Engineer: The target is the extradiol ring-cleavage dioxygenase LigAB LigA subunit domain-containing protein from Alphaproteobacteria.

Target sequence: MTDYWLNKLIFELQGPDGKDQWSNDRANVIARYPLLPEVKEALLQDDIGTLLPLMNPYLMRFFLLLLGHDDQQSIALLEKFQTDNDRERLNG

Starting minibinder: SSNEFMEALGEYFEEYYSIEEAAEEVADFLIKRTGASEVKIKILNNNNAALIFYKDKDGVPVVDYFTRKRLFQFLSFIKLLELEEAQ

Predicted complex (target, then binder):
Amino acid sequence: MTDYWLNKLIFELQGPDGKDQWSNDRANVIARYPLLPEVKEALLQDDIGTLLPLMNPYLMRFFLLLLGHDDQQSIALLEKFQTDNDRERLNG
Amino acid sequence: SSNEFMEALGEYFEEYYSIEEAAEEVADFLIKRTGASEVKIKILNNNNAALIFYKDKDGVPVVDYFTRKRLFQFLSFIKLLELEEAQ
Repeated sequence: MTDYWLNKLIFELQGPDGKDQWSNDRANVIARYPLLPEVKEALLQDDIGTLLPLMNPYLMRFFLLLLGHDDQQSIALLEKFQTDNDRERLNG
Repeated sequence: SSNEFMEALGEYFEEYYSIEEAAEEVADFLIKRTGASEVKIKILNNNNAALIFYKDKDGVPVVDYFTRKRLFQFLSFIKLLELEEAQ
């Protein structure tokens, strides 16, 4: 299940000053949103294993690029990630 | 909560929208959000996934891959954002 406030944070980082605010004062950006404690900690630690399941694919791609991943690697990783994650739930 | 509301919207959309309709709504959002052009939608895996191909505002080719579940989750996120912006 995606997390609304996490997705809204990442969505708003796409704005004109978002990259600079994230790189200069990530804690201040995080503090603006009513995030769950575990989500806040994952953002502070770049815990992508916790974060990616909670994001939509469009914002996952942006976030991986923000972390310095290559565009083509990110697309392939996201296709595989979604397929593996959603396959586990199809049997339920 | 906002997560509960988004989940309820997702269940509504899964009941009343085809994957094609959901992908079209997502593509329309991407055009508005990013200035995307040359948008193409491809439905895959017996209606269980969608690819949305486009060029971003700089002309760079992009593809976003959505499983069915995540496509509808994103549609719900978009609609909730639009409701907030209508205020």

All structures and binding effects discussed here are computed predictions, not measurements.

What do the binder mutations S2P in helix 1 and L81I in helix 3 do?

Analyst: The modelled interface deteriorates, so the starting design remains the incumbent. Proline keeps serine's contact with target Y4 and adds W5, while isoleucine keeps target K8 but trades F11 for Y4. Losing that contact, or putting a beta-branched residue in a helix, may be costly, though neither mutation is isolated.

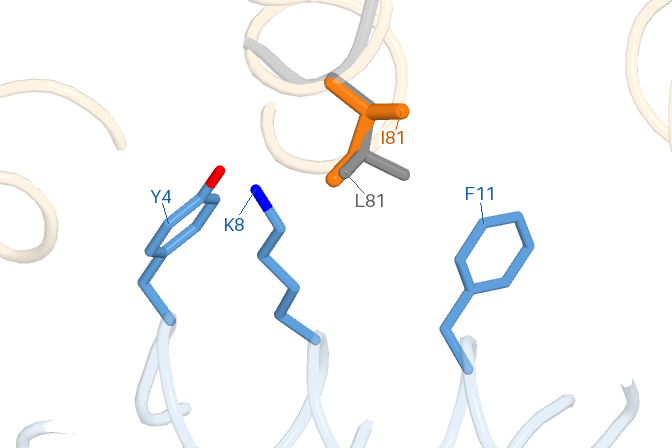
Binder L81I beside target Y4, K8 and F11, with the old side chain gray, the new one orange and target residues blue. Dashes in these pictures mark polar contacts in a single prediction; the text follows the consensus of the predictions, so the two can differ.

Engineer: What about T34I in helix 2 with F77Q in helix 3?

Analyst: This variant is expected to be a much weaker binder, and it has no reliable placement on the target. In the incumbent, binder T34 rests against target Y58, and binder F77 sits among target Y4, N7, K8, F11 and L59. Polar glutamine probably replaces that ring poorly, but T34I may also contribute.

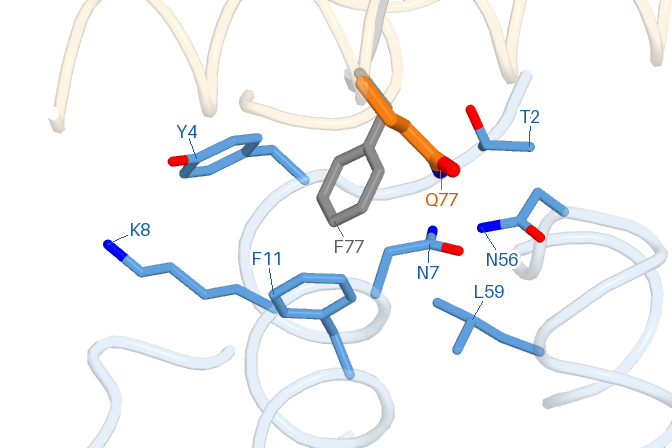
Binder F77Q, laid onto the earlier pose, with target Y4, N7, K8, F11 and L59.

Engineer: And Y65G in strand 3 with L80F in helix 3?

Analyst: The modelled interface deteriorates sharply, leaving no trustworthy bound arrangement. Binder Y65 normally touches target E79 and Q82, with a backbone hydrogen bond to the latter, while binder L80 meets target Y4. Glycine could loosen the strand, or phenylalanine could crowd its neighbour.

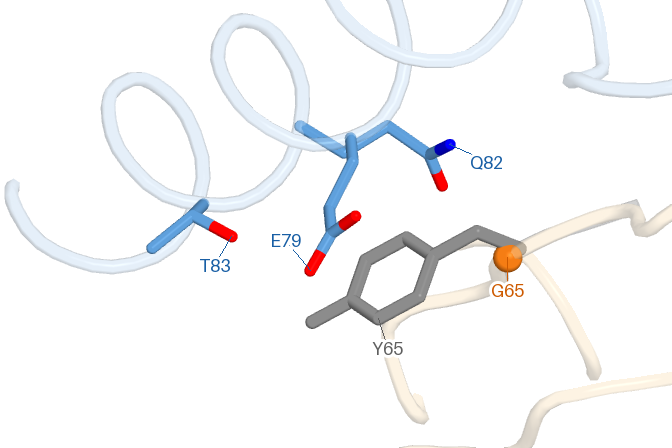
Binder Y65G, superimposed on the earlier pose, near target E79, Q82 and T83.

Engineer: How does F77W fare alone?

Analyst: It is expected to be a far weaker binder. Tryptophan keeps target Y4, N7 and F11, adds T2 and hydrogen-bonds to the Y4 backbone, but loses K8 and L59. Elsewhere, binder Y65 and T67 lose contacts with target Q82. In this background, the larger ring may shift how the binder sits.

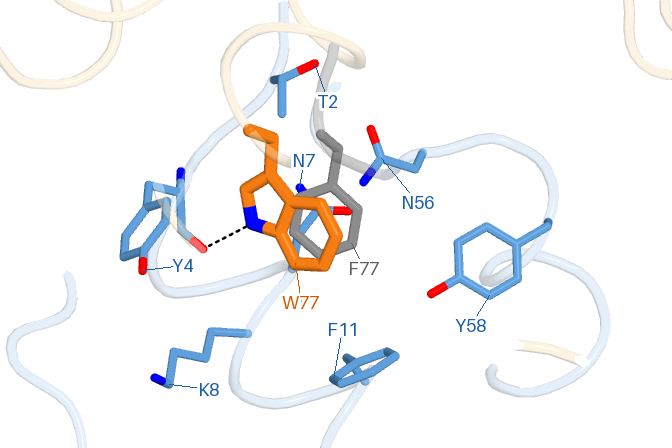
Binder F77W among target T2, Y4, N7, K8 and F11.

Engineer: What happens with F5Q in helix 1 and Q73D in helix 3?

Analyst: The modelled interface improves, and this variant becomes the incumbent. Binder position 5 has no consistent target contact either way, and position 73 goes from resting on target T2 to grazing M1 and T2. Binder S2 picks up target W5, while binder R70 loses target Q82. These small shifts do not explain the gain, and neither mutation can be credited alone.

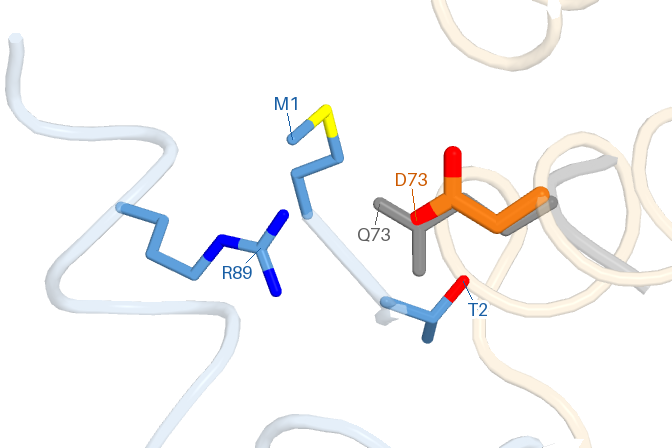
Binder Q73D near target M1, T2 and R89.

Engineer: With those two carried forward, what does F77L do?

Analyst: A much weaker binder is expected, with no dependable docking. The incumbent's F77 lies against target Y4, N7 and K8. Leucine is also hydrophobic but lacks the broad, flat ring, which suggests that shape matters here as well as greasiness.

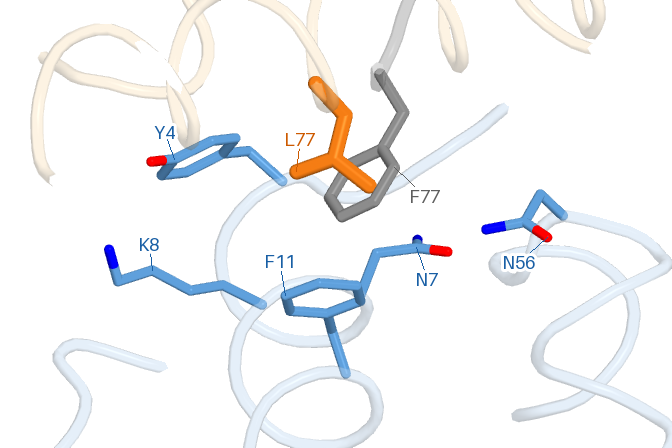
Binder F77L with target Y4, N7, K8 and F11.

Engineer: What about R70P, early in helix 3?

Analyst: The modelled interface deteriorates. Arginine hydrogen-bonds to target N85 and the backbones of P53 and M55, forms a salt bridge with D86, and touches P53, P57 and M60. Proline retains only target P57. The lost contacts need not be the cause, since proline also constrains the backbone and may distort the helix.

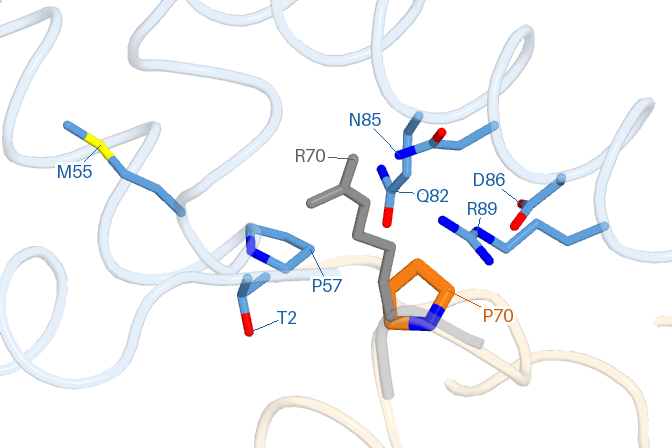
Binder R70P near target M55, P57, N85 and D86.

Engineer: And N3S in helix 1 together with F77Y?

Analyst: That pair is expected to make a far weaker binder, and no convincing complex emerges. Binder N3 ordinarily hydrogen-bonds to target D3 and the Y4 backbone, which serine may be too short to reach. Tyrosine adds a hydroxyl that may be hard to accommodate near target Y4, N7 and K8. Either could be responsible.

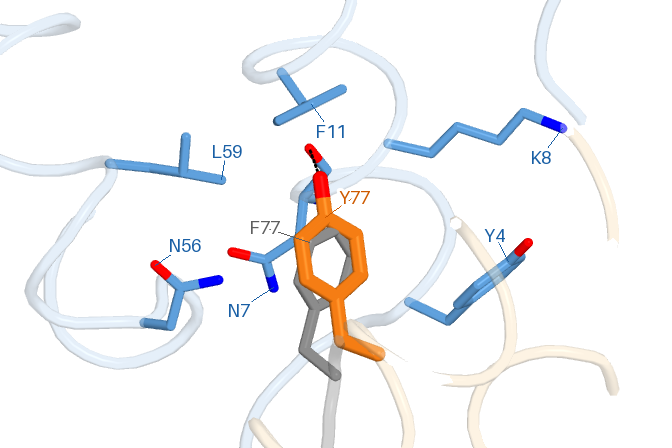
Binder F77Y beside target Y4, N7, K8 and F11.

Engineer: How does F66M in strand 3 compare?

Analyst: The modelled interface deteriorates. Methionine still touches target P57, while binder R70 loses target M60 and binder D73 gains a hydrogen bond to target T2. Aromatic rings stack well against proline, so a flexible chain plausibly makes a poorer version of the same contact.

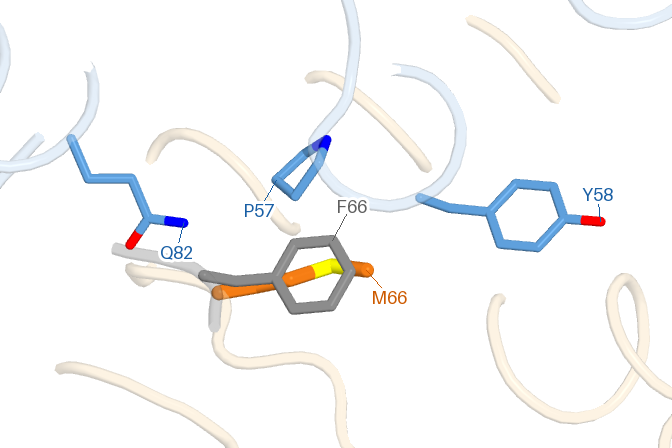
Binder F66M with target P57, Y58 and Q82.

Engineer: What does T34F do?

Analyst: The modelled interface deteriorates greatly. Phenylalanine keeps threonine's contact with target Y58 and also reaches F11 and Q14, but binder R70 loses its hold on target P53 and M55. The extra bulk may push the partners out of register despite adding local contacts.

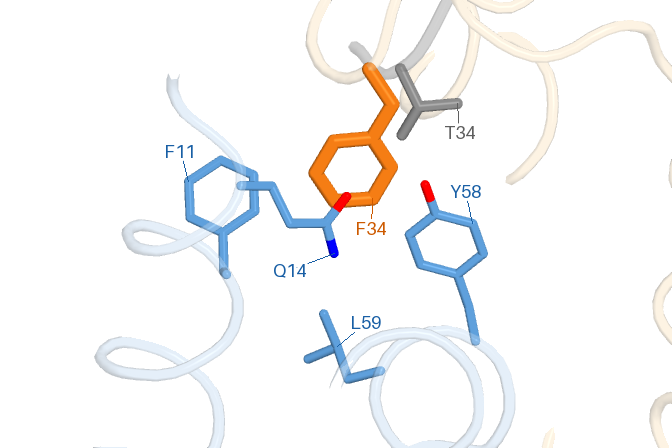
Binder T34F among target F11, Q14, Y58 and L59.

Engineer: And D64E in strand 3?

Analyst: It is expected to be a weaker binder. Aspartate forms a salt bridge with target R61, whereas glutamate only brushes target P57 and Y58. Target R61 pairs with binder D56 instead and loses its hydrogen bond to binder Y54. With charge unchanged, side-chain length appears to matter.

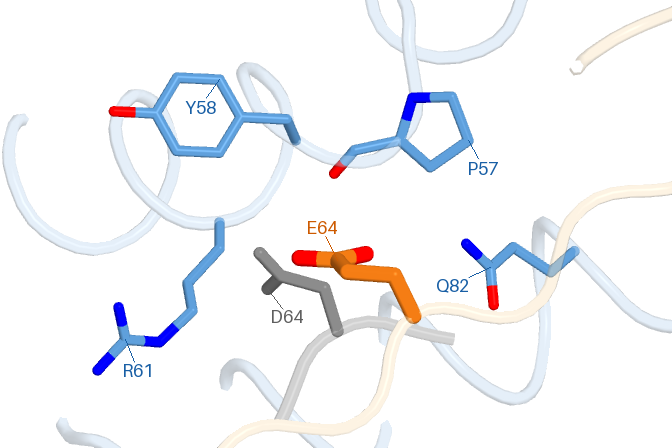
Binder D64E near target P57, Y58 and R61.

Engineer: What about N3F and E7Q, both in helix 1?

Analyst: Here the modelled interface deteriorates severely. Phenylalanine keeps touching target M1 and D3 and reaches L36 and L54, but gives up asparagine's hydrogen bonds to D3 and the Y4 backbone. Binder S2 also loses target W5. Position 7 touches target M1 either way, so the missing hydrogen bonds are a plausible cause, though E7Q cannot be excluded.

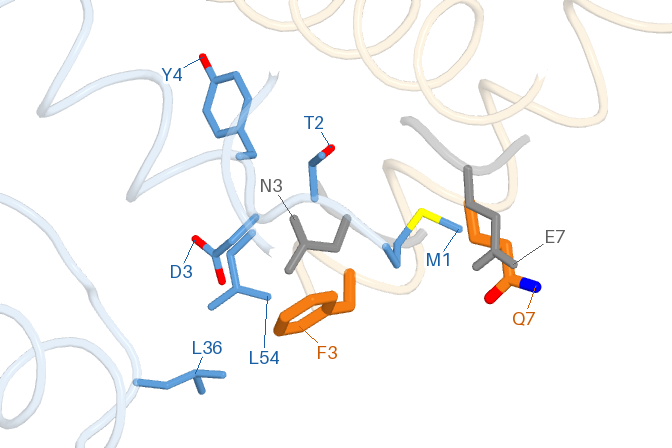
Binder N3F and E7Q with target M1, D3, Y4, L36 and L54.

Engineer: How do L30I in helix 2 and D64Y fare?

Analyst: A weaker binder is expected. Isoleucine preserves leucine's contact with target Y58. Tyrosine lies against target P57 and Y58 but gives up the R61 salt bridge, and binder Y54 loses its hydrogen bond to that arginine. Alongside D64E, this suggests that the aspartate's pairing is valuable, although L30I could share the blame.

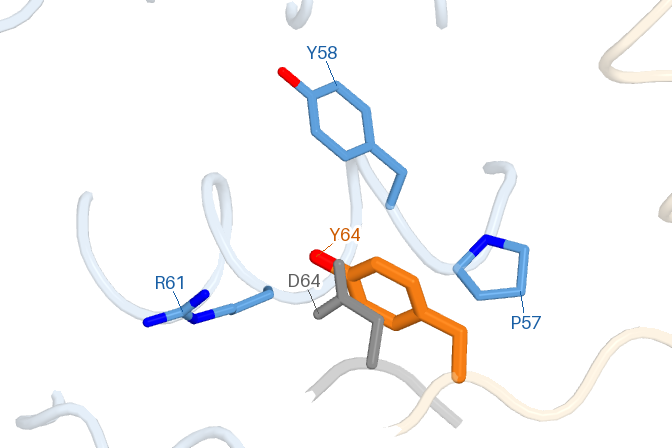
Binder D64Y beside target P57, Y58 and R61.

Engineer: What happens with Y54F in strand 2 plus F77W?

Analyst: The modelled interface improves, and both mutations join the incumbent. Binder position 54 exchanges a hydrogen bond to target R61 for packing against Y58. Tryptophan keeps target Y4, N7 and K8, adds F11 and hydrogen-bonds to the Y4 backbone. F77W alone fares very badly in the starting design, so its effect appears to depend on context. Y54F, the inherited F5Q and Q73D, or a combination may make the difference.

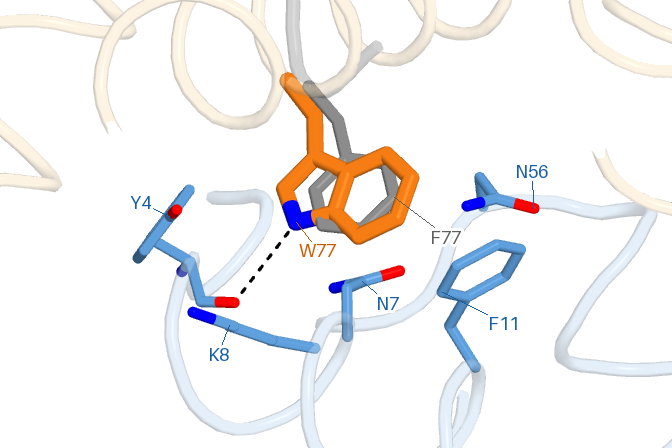
Binder F77W with target Y4, N7, K8, F11 and N56.

Engineer: On that incumbent, what about Y65H and F66Y?

Analyst: The modelled interface is essentially unchanged, so neither is kept. Histidine hydrogen-bonds to target Q82, replacing tyrosine's packing and backbone bond there. The new tyrosine at binder position 66 still covers target P57, consistent with an aromatic ring suiting that spot.

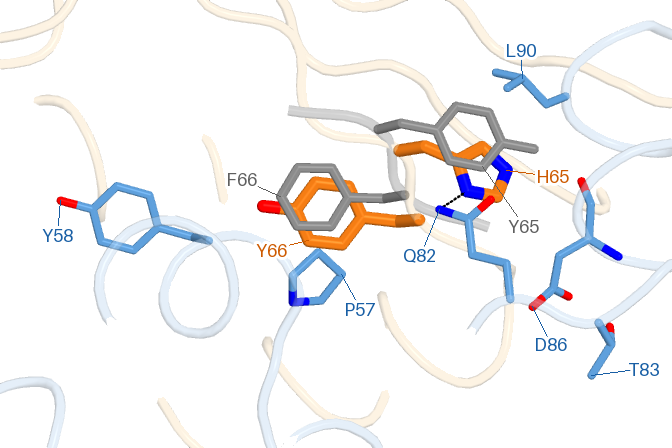
Binder Y65H and F66Y near target P57, Y58 and Q82.

Engineer: And M6A in helix 1 with F74D in helix 3?

Analyst: This is expected to be a much weaker binder, and its position on the target is uncertain. The incumbent's M6 covers target T2, D3 and Y4, and its F74 meets target N56 and Y58. Alanine removes most of one nonpolar side chain, while aspartate puts a charge in place of the other. Both could hurt.

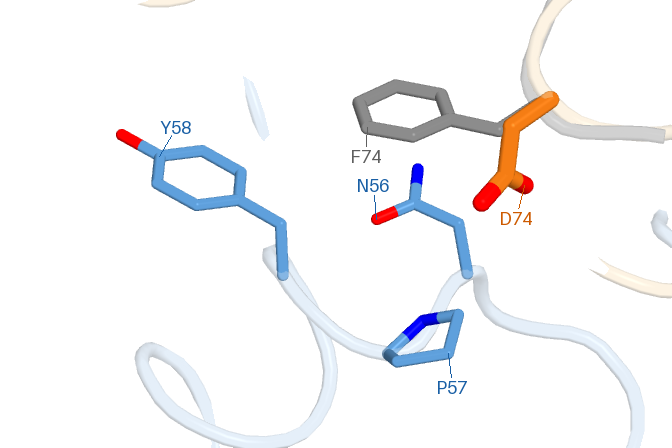
Binder F74D, overlaid on the earlier pose, with target N56, P57 and Y58.

Engineer: What does R70Q do?

Analyst: The variant is expected to be a stronger binder and becomes the incumbent. Glutamine touches only target P57, giving up arginine's packing against P53 and M60 and its hydrogen bonds to the P53 and M55 backbones. The contacts do not explain the gain. Proline keeps the same lone contact in the earlier variant, so its problem may be backbone geometry.

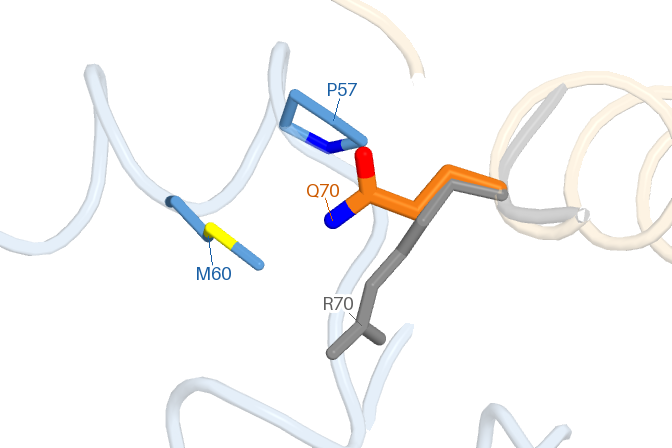
Binder R70Q beside target P57 and M60, with the old binder laid onto the new pose.

Engineer: How about W77I with L80Y?

Analyst: The modelled interface deteriorates steeply. Isoleucine holds target Y4 and N7 but loses K8, F11 and the backbone hydrogen bond. Tyrosine touches target Y4 as leucine does, and binder M6 loses target D3. Removing the large ring is the likelier cause, though the mutations are not separated.

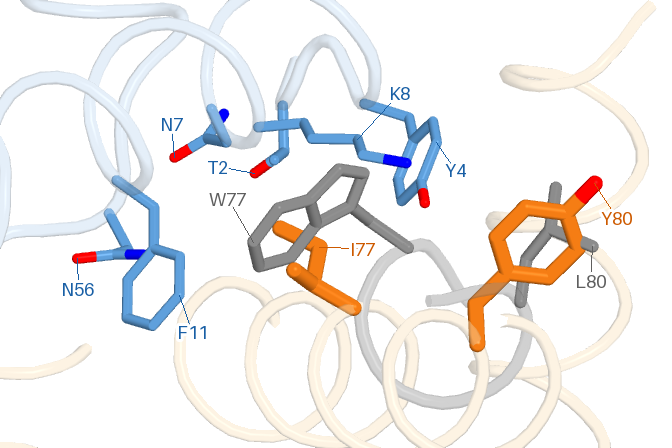
Binder W77I and L80Y with target Y4, N7, K8 and F11.

Engineer: Which design comes out best overall?

Analyst: The incumbent carrying F5Q, Y54F, R70Q, Q73D and F77W. It is expected to be a much stronger binder than the starting design, and its interface is predicted with confidence.

Final sequence: SSNEQMEALGEYFEEYYSIEEAAEEVADFLIKRTGASEVKIKILNNNNAALIFFKDKDGVPVVDYFTRKQLFDFLSWIKLLELEEAQ

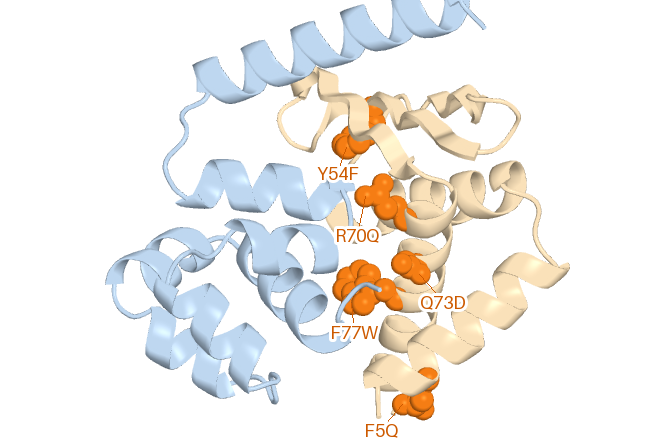
The final complex, with the target pale blue, the binder pale orange and side chains that differ from the start as orange spheres.

Engineer: What does this target want from a binder?

Analyst: The predictions favor covering two patches. Around target Y4, N7, K8 and F11, they favor phenylalanine at binder position 77, or tryptophan in a suitable background. Binder M6, F29, L80 and L81 supply nonpolar packing nearby, while binder N3 and E84 add hydrogen bonds.

Around target P57, Y58 and R61, they favor aromatic rings at binder positions 54, 66 and 74, a small residue such as threonine at 34, aspartate at 64 for the salt bridge, and glutamine over arginine or proline at 70.

They disfavor nonaromatic residues at 77, bulk at 34, methionine at 66 and longer side chains at 64. Less certainly, because those mutations come in pairs, they also argue against tyrosine at 77, glycine at 65, removing the hydrogen bonds at 3 and stripping the nonpolar side chains from 6 and 74.